Target, a DUF1566 domain-containing protein from Gammaproteobacteria: MFTNSPSKIALHSLGGSVNNGFTQEIGTSGPAGDFFWFTRENASRLCATYGNESLAGRTNWRLATKNELKLELFNTYGNMFNARGWPVRLSYWSSTSRGPGFLNASLKNGNEGASMGEEELYASCVSVP

Starting antibody Fv: VH: QVQLLESGAELARPGASVKLSCKASGYIFPNDRAQWVRQRPGQGLEWIGAIRPDSGKTRYSQKFKGKATLTADTSSSTASMQLSSLASEDSAVYYCARYNYSGDYWGQGTSVTVSS VL: DIQMTQSPSSLSASLGGKVTITCKANQDVKKEVAWYQHKPGKGPRLLIYYANVLDSGISSRFSGSGSGRDYSFSISNLEPEDAATYYCLQYYKGRMTFGGGTKLEIK

Predicted structure:
């Protein structure tokens, strides 16, 4: 089970989590609304918050790996805004390290990147039973 | 193959400015991070700063704020650093480094000599 | 900026031996530490990142460990091409700091 990057409204409904800011989606690369972006560390903290709040009855939420984003989401469904209404204006953080930084993936077009931990990216948490 | 083409050696007078460049080939430039590092004679490596070419977002070591200015041109796959108000302590070898999902890549270094 | 204290500043060691270099940060850097090899006339070469992960194509003679503020790097079965200056690098929150370097000589 995967989550998208939370909207401002959705995250506030859960009692909040650390975050670094938000970007506006306007219906072309995501549903209209404000969606939080995160540093890499705060993306991981979001997933810990979901576990602590037992989101969807699950306590084992973690940040997705690059292969989970690329293979299980993008290669399976394509553009995740088109497929599931996810915000995809920004790339998504992964837990996968590469060189001095961490890998990321676009859920808009499948492009892979690498970023230092302070960059402004979306977060996807995953829970595996 | 990733290749970094760095600009040539610079000789400058105190108070002048120089602009160093680093052109990349063999990967997608806008999705990387370009960084600059220097080594003064007999000294260790010093991080100067970094730029993301796609956003133009920069970060600088506190020591190099006001000394270095980083820019990038995605159409030519070139990252650049301007060094201003040159002084003798700015004489060094300057390295460009590029970082993306496929690896960590370094230039061979560009010598800058500041003399009166 | 985060400070990295690297020691020793120089080492001399025999072929086939083992050396260990340490770096200490002035705050927790969350394992975001890399180790570089630098030889004169060449650009630095990444060996290890995230404290203990070997970069692609790097010999398993190189190893790293550590967490929090304290990090170590080792070279086993020393070879002549290992003569170089080695640097730790912290990259926590996208701001980088090199350690002072360790010059390794092979005798």
């Amino acid at each position: 089970m995967f989550t998208n990057s939370p909207s401002k409204i959705a995250l506030h409904s859960l009692g909040g989590s650390v975050n670094n800011g938000f970007t506006q989606e306007i219906g072309t690369s995501g549903p209209a609304g404000d969606f939080f972006w995160f540093t890499r560390e705060n993306a991981s903290r979001l997933c810990a918050t979901y576990g602590n709040e037992s989101l969807a009855g699950r306590t084992n939420w973690r940040l997705a790996t690059k292969n989970e984003l690329k293979l299980e989401l993008f290669n399976t469904y394509g553009n995740m805004f088109n497929a599931r209404g996810w915000p995809v204006r920004l790339s998504y953080w992964s837990s996968t390290s590469r060189g001095p930084g961490f890998l990321n993936a676009s859920l808009k077009n499948g492009n892979e990147g690498a970023s230092m931990g302070e960059e402004e990216l979306y977060a996807s948490c995953v829970s595996v039973p | 193959q990733v290749q970094l083409l760095e600009s040539g050696a610079e000789l400058a007078r105190p108070g002048a400015s120089v602009k160093l460049s680093c052109k990349a080939s063999g990967y997608i430039f806008p999705n990387d991070r370009a960084q600059w590092v220097r080594q003064r004679p007999g000294q260790g490596l010093e991080w100067i700063g970094a730029i993301r070419p796609d956003s133009g977002k920069t970060r600088y070591s506190q020591k190099f704020k006001g000394k270095a200015t980083l820019t990038a041109d995605t159409s030519s796959s070139t990252a650049s650093m301007q060094l201003s108000s040159l002084a003798s302590e700015d004489s060094a070898v300057y390295y460009c480094a590029r970082y993306n999902y496929s690896g960590d890549y370094w230039g061979q270094g560009t010598s800058v000599t500041v003399s009166s | 900026d985060i400070q990295m204290t690297q020691s020793p500043s120089s080492l001399s060691a025999s072929l086939g031996g083992k050396v260990t270099i340490t770096c200490k940060a002035n705050q927790d850097v969350k394992k975001e530490v890399a180790w570089y090899q630098h030889k004169p006339g060449k650009g630095p070469r990444l060996l290890i990142y995230y404290a203990n992960v070997l970069d692609s194509g790097i010999s398993s003679r190189f190893s790293g460990s550590g967490s929090g503020r304290d990090y170590s790097f080792s070279i086993s079965n020393l070879e002549p091409e290992d003569a170089a200056t080695y640097y730790c690098l912290q990259y926590y929150k996208g701001r980088m700091t090199f350690g002072g370097g360790t010059k390794l000589e092979i005798k």

The site centred on target stretches S97 to F102 and G113 to E120, with E41 contributed by a helix. Binder residues carry HC (heavy chain) or LC (light chain), unprefixed residues are the target's, and numbering is sequential along each chain. Initially, tyrosines from both chains gathered around the P100 loop, while HC R33, HC R52, HC K57 and HC R59 faced the acidic run E118 to E120. All structures and outcomes here were computed, not measured at the bench.

The first design combined HC Y99->L with LC Y91->H and was predicted to diminish binding greatly. HC Y99, in CDR-H3, had hydrogen-bonded to the R98 backbone and lain against R98 to G101, A114 and S115. LC Y91, in CDR-L3, had rested on P100. The variant could not be placed reliably, and neither replacement could be singled out.

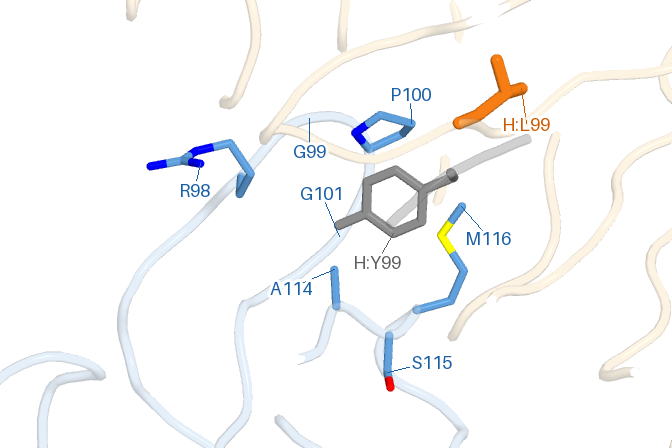
HC Y99->L overlaid on the earlier pose near R98 to G101 and A114 to M116, with the old side chain gray, the new one orange and target residues blue. Only one of the repeated predictions is pictured each time, with dashes for its possible hydrogen bonds; some don't hold up in repeat predictions, and the text doesn't count them.

HC Y99->E, alone, also sharply diminished predicted binding. Again no dependable pose emerged. Glutamate probably could not cover the glycine and proline surface as a flat ring had, and burying its charge would be costly.

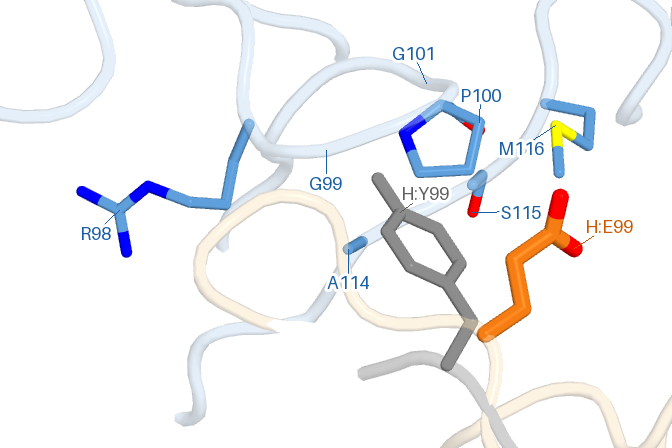
HC Y99->E overlaid on the earlier pose, with R98 to G101 and A114 to M116.

Pairing HC D104->E with LC Y91->L was predicted to diminish binding severely. Both original residues had touched P100. The glutamate now had no consistent partner, and the leucine only grazed M116. The antibody shifted, separating HC R33 from M116 and breaking the hydrogen bond between HC R52 and S115.

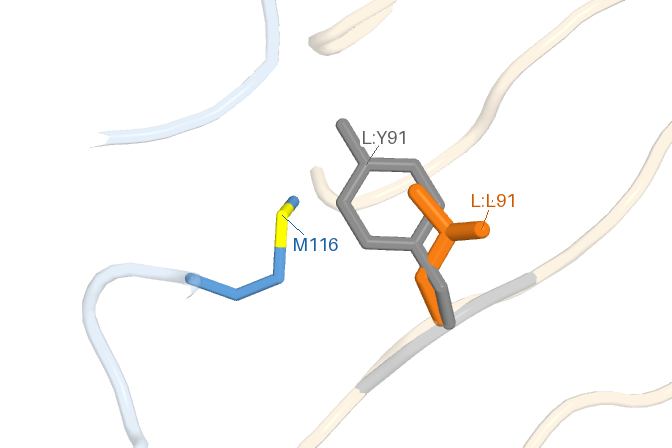
LC Y91->L beside M116, with the old binder overlaid on the new pose.

LC G94->D, in CDR-L3, was predicted to diminish binding. Glycine had skimmed M116 and E118. Aspartate pressed against E118, while HC Y99 lost its hold on R98 and G99. Adjacent negative charges, or the loss of glycine's flexibility, may have disturbed the fit.

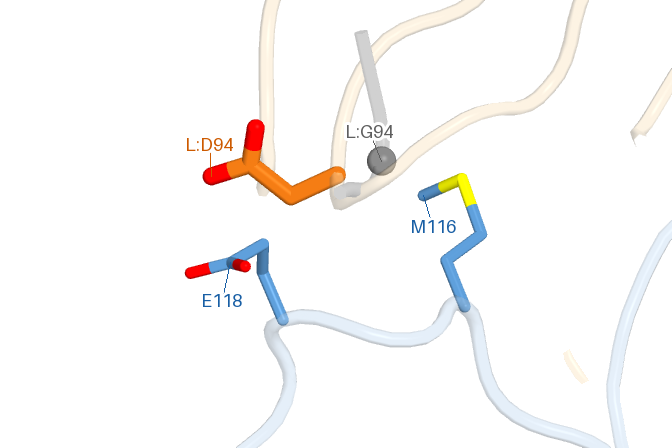
LC G94->D with M116 and E118.

With HC N31->T, in CDR-H1, modelled binding was also diminished. Faint contacts with N111 and A114 became faint contacts with E112 to A114, which explained little. Elsewhere, the hydrogen bonds from HC R52 to S115 and from HC Y99 to the R98 backbone disappeared.

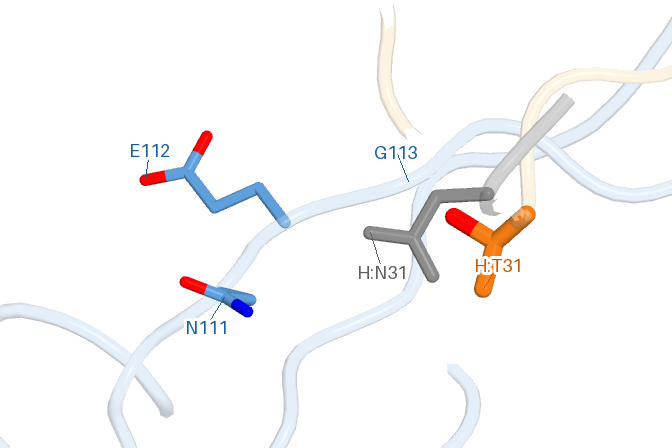
HC N31->T with N111, E112 and G113.

HC D104->E together with LC Y92->W left predicted binding about the same. Glutamate kept the P100 contact. In CDR-L3, tyrosine had leaned on E41 and hydrogen-bonded to it, whereas tryptophan hardly reached it. That bond was apparently dispensable or compensated for, and the starting design remained the running best.

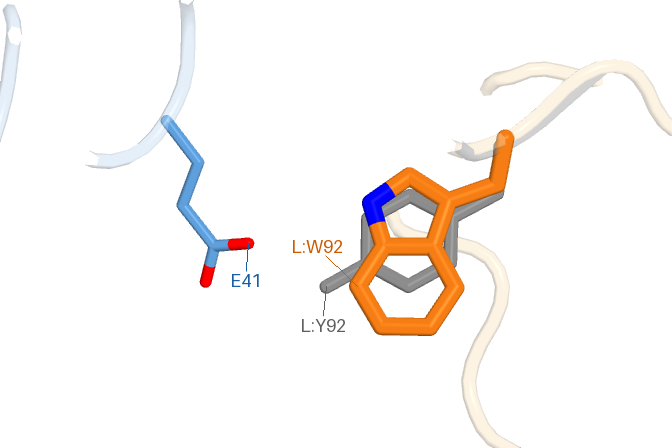
LC Y92->W beside E41.

A design carrying HC Y101->F and LC G94->T was predicted to diminish binding markedly. Phenylalanine preserved the CDR-H3 backbone hydrogen bond to R98 but lay against E112 instead of G113. Threonine met E118, which HC R59 released. HC D104 also left P100, and LC Y50 left S97. Crowding at LC 94 would fit the earlier aspartate result, although the two replacements were not separated.

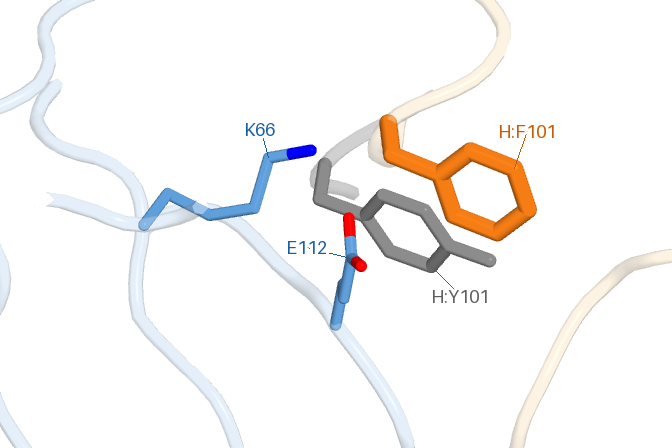
HC Y101->F with K66 and E112, the old binder overlaid on the new pose.

HC P53->T plus HC D104->E was predicted to boost binding. HC 53, in CDR-H2, had no lasting target contact before or after, and HC 104 stayed against P100. HC Y99 gained a hydrogen bond to the G101 backbone, while HC R52 lost its bond to S115. Removing proline may have let the loops settle differently, but neither replacement was tested alone. Both entered the running best.

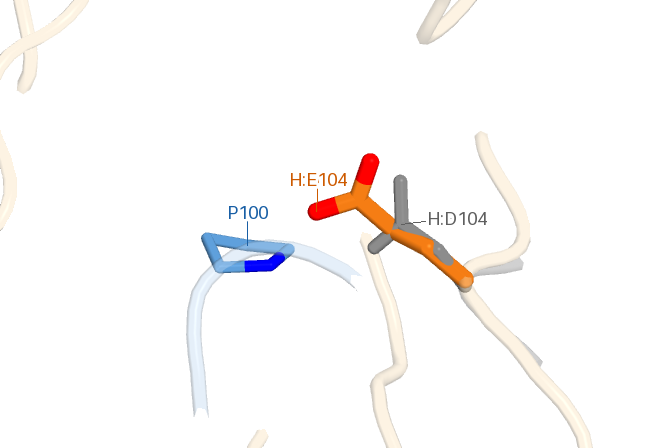
HC D104->E beside P100.

Adding HC P30->T and HC N100->S boosted predicted binding further, and both were carried forward. Their own contacts were unchanged: HC 30 stayed off the target and HC 100 brushed A114. However, HC R33 gained a hydrogen bond to S115, and HC Q35 and HC A50 closed against M116, while HC R52 lost a bond to the A114 backbone. The benefit seemed indirect, perhaps through reshaping of CDR-H1 and CDR-H3.

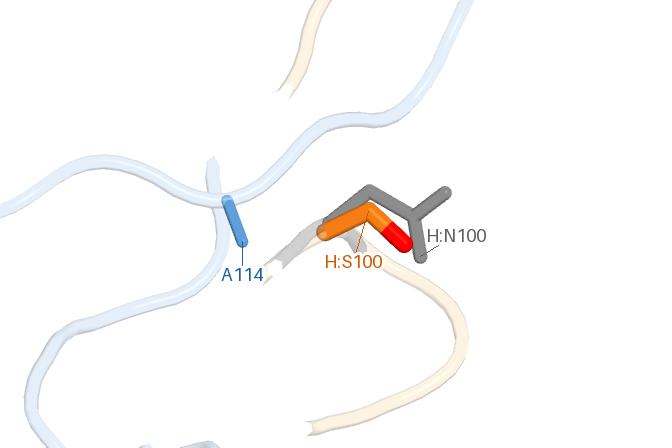
HC N100->S beside A114.

LC K93->N, in CDR-L3, was predicted to boost binding and joined the running best. Lysine had formed a salt bridge with E41, whereas asparagine lightly touched T39, E41, G117 and E118. LC Y92 also lost its hydrogen bond to E41, and LC E32 came close to that like charge. These seemingly unfavorable changes did not explain the gain.

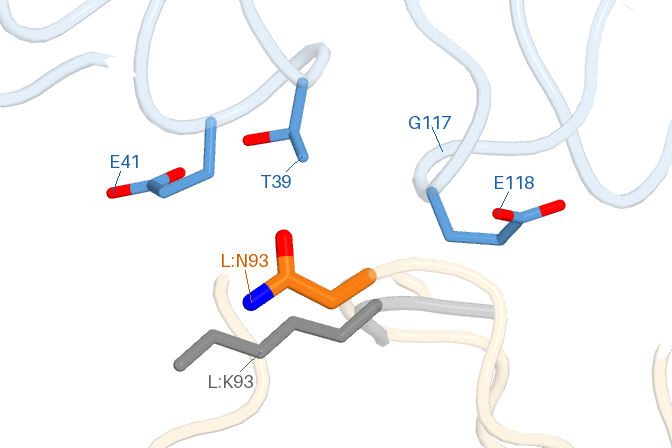
LC K93->N with T39, E41, G117 and E118.

Predicted binding was essentially unchanged by HC Y101->I, which was not kept. In the running best, tyrosine hydrogen-bonded to K66 and E112. Isoleucine gave up those bonds but retained the backbone bond to R98 and the packing against L103, E112 and G113, although HC Y99 slipped off G101. Nonpolar bulk and the main chain thus appeared to matter more here than the hydroxyl.

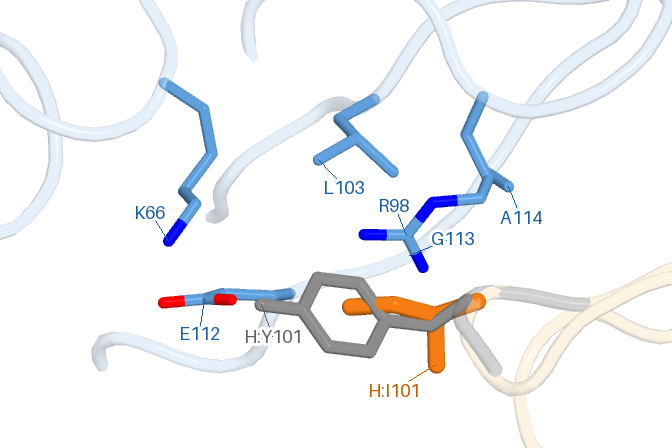
HC Y101->I with K66, R98, L103 and E112 to A114.

HC Y99->P with HC S100->L was predicted to diminish binding drastically. By then, HC Y99 bonded to the backbones of R98, G101 and F102, and its packing extended to M116, while HC S100 only grazed R98 and A114. No trustworthy pose remained. Proline removed the aromatic ring and may have bent CDR-H3, though leucine's bulk could have contributed.

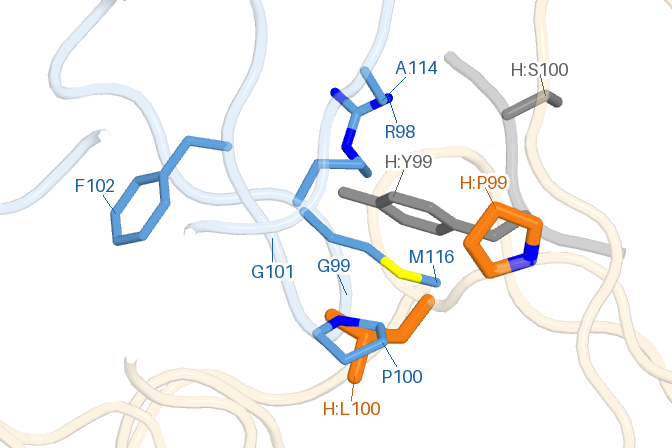
HC Y99->P and HC S100->L overlaid on the earlier pose, with R98 to F102, A114 and M116.

On its own, LC Y91->Q greatly diminished computed binding. Tyrosine had rested on P100, and with glutamine the complex could not be modelled with confidence. Aromatic faces stack well against proline, so this modest-looking contact probably helped seat the target loop. That reading also fitted the earlier histidine and leucine designs, which lacked tyrosine's broad ring.

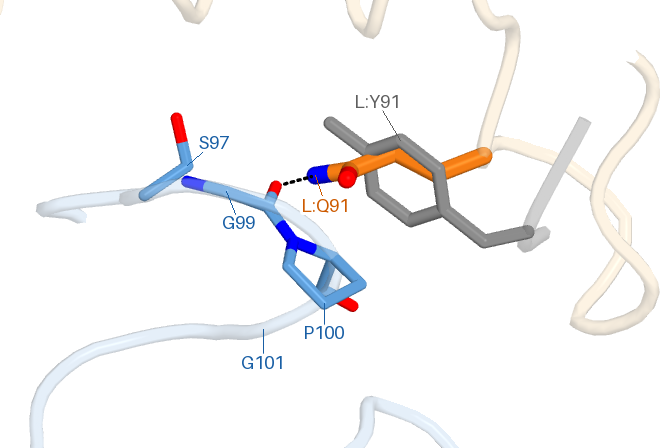
LC Y91->Q with S97, G99, P100 and G101.

Combining HC Y99->V and HC Y101->Q was predicted to diminish binding steeply. Valine scarcely reached R98 and A114, and glutamine kept only the backbone bond to R98. The salt bridge from HC R33 to E119 disappeared, as did the contacts of HC Q35 with M116 and HC E104 with P100. New hydrogen bonds, from HC R33 to the P100 backbone and LC Y92 to E41, apparently could not compensate.

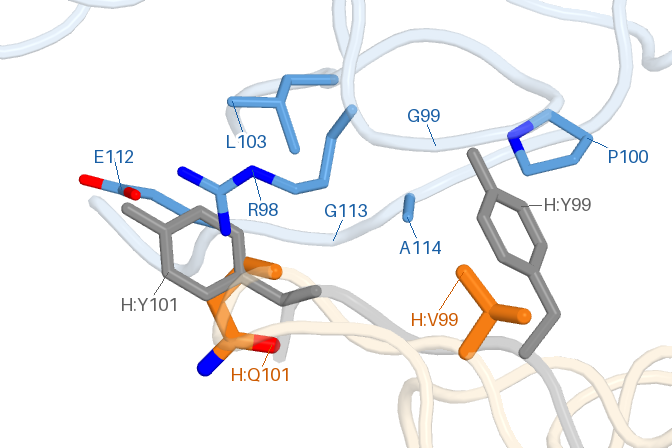
HC Y99->V and HC Y101->Q with R98 to P100, L103 and E112 to A114.

After HC R33->T and LC N93->H, expected binding was much diminished. The CDR-H1 arginine had bonded to S115, lain along M116 and paired with E119. The short, neutral threonine merely brushed A114 and E119, and histidine retained only a faint E118 contact. The antibody moved, with HC T30 and HC N31 bonding to N111 while HC R59 lost E118. Losing arginine's reach and charge was a plausible but unisolated cause.

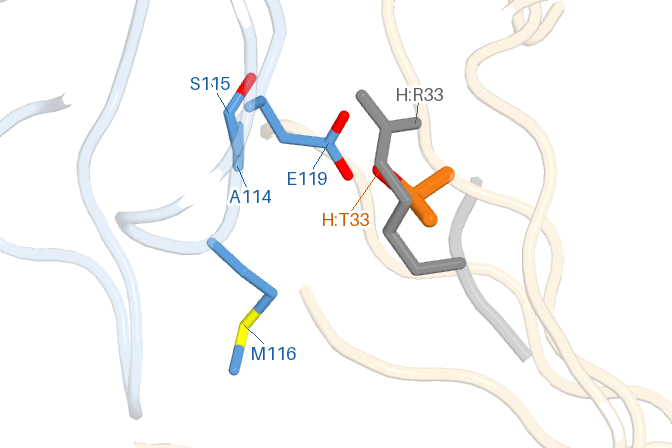
HC R33->T with A114, S115, M116 and E119.

HC Y101->R alongside the framework replacement LC Y49->E was predicted to diminish binding heavily. The HC tyrosine had covered L103, E112 and G113, and the LC tyrosine S97 to G99. No reliable arrangement was found. Charged side chains may have suited these surfaces poorly, with arginine also potentially near K66.

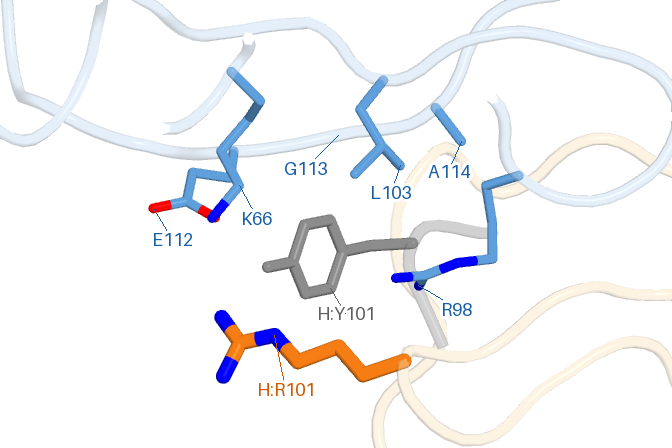
HC Y101->R overlaid on the earlier pose, with K66, R98, L103 and E112 to A114.

The best design overall carried HC P30->T, HC P53->T, HC N100->S, HC D104->E and LC K93->N. Together these were predicted to boost binding greatly over the start, with a confidently modelled interface.

Final sequence: VH: QVQLLESGAELARPGASVKLSCKASGYIFTNDRAQWVRQRPGQGLEWIGAIRTDSGKTRYSQKFKGKATLTADTSSSTASMQLSSLASEDSAVYYCARYSYSGEYWGQGTSVTVSS VL: DIQMTQSPSSLSASLGGKVTITCKANQDVKKEVAWYQHKPGKGPRLLIYYANVLDSGISSRFSGSGSGRDYSFSISNLEPEDAATYYCLQYYNGRMTFGGGTKLEIK

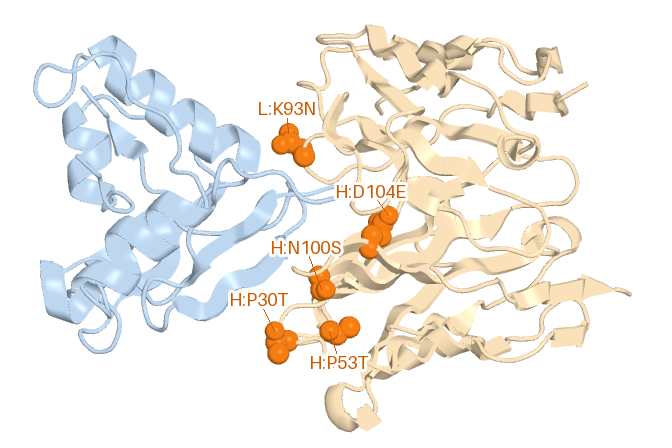
The whole final complex, with the target pale blue, the binder pale orange and side chains differing from the start as orange spheres.

Overall, the predictions favored aromatic rings around the target's R98 to G101 loop. The clearest cases were tyrosine at HC 99, supplying broad packing and bonds to the target backbone, and tyrosine at LC 91 against P100. LC Y49 and LC Y50 lined the same region, while HC 101 accepted either tyrosine or isoleucine. Opposite E118 to E120, the favored design kept long, positive side chains at HC 33, HC 52, HC 57 and HC 59, and it enclosed M116 with HC R33, HC Q35, HC Y99 and LC M96.

Predicted gains came from around this core, in designs with threonines replacing two HC prolines, serine at HC 100, glutamate at HC 104 and asparagine at LC 93. The predictions disfavored smaller or charged substitutes for the two central tyrosines, aspartate at LC 94 and threonine at HC 31. On the weaker evidence of paired replacements, they also argued against threonine at LC 94 and against giving up HC R33 or LC Y49.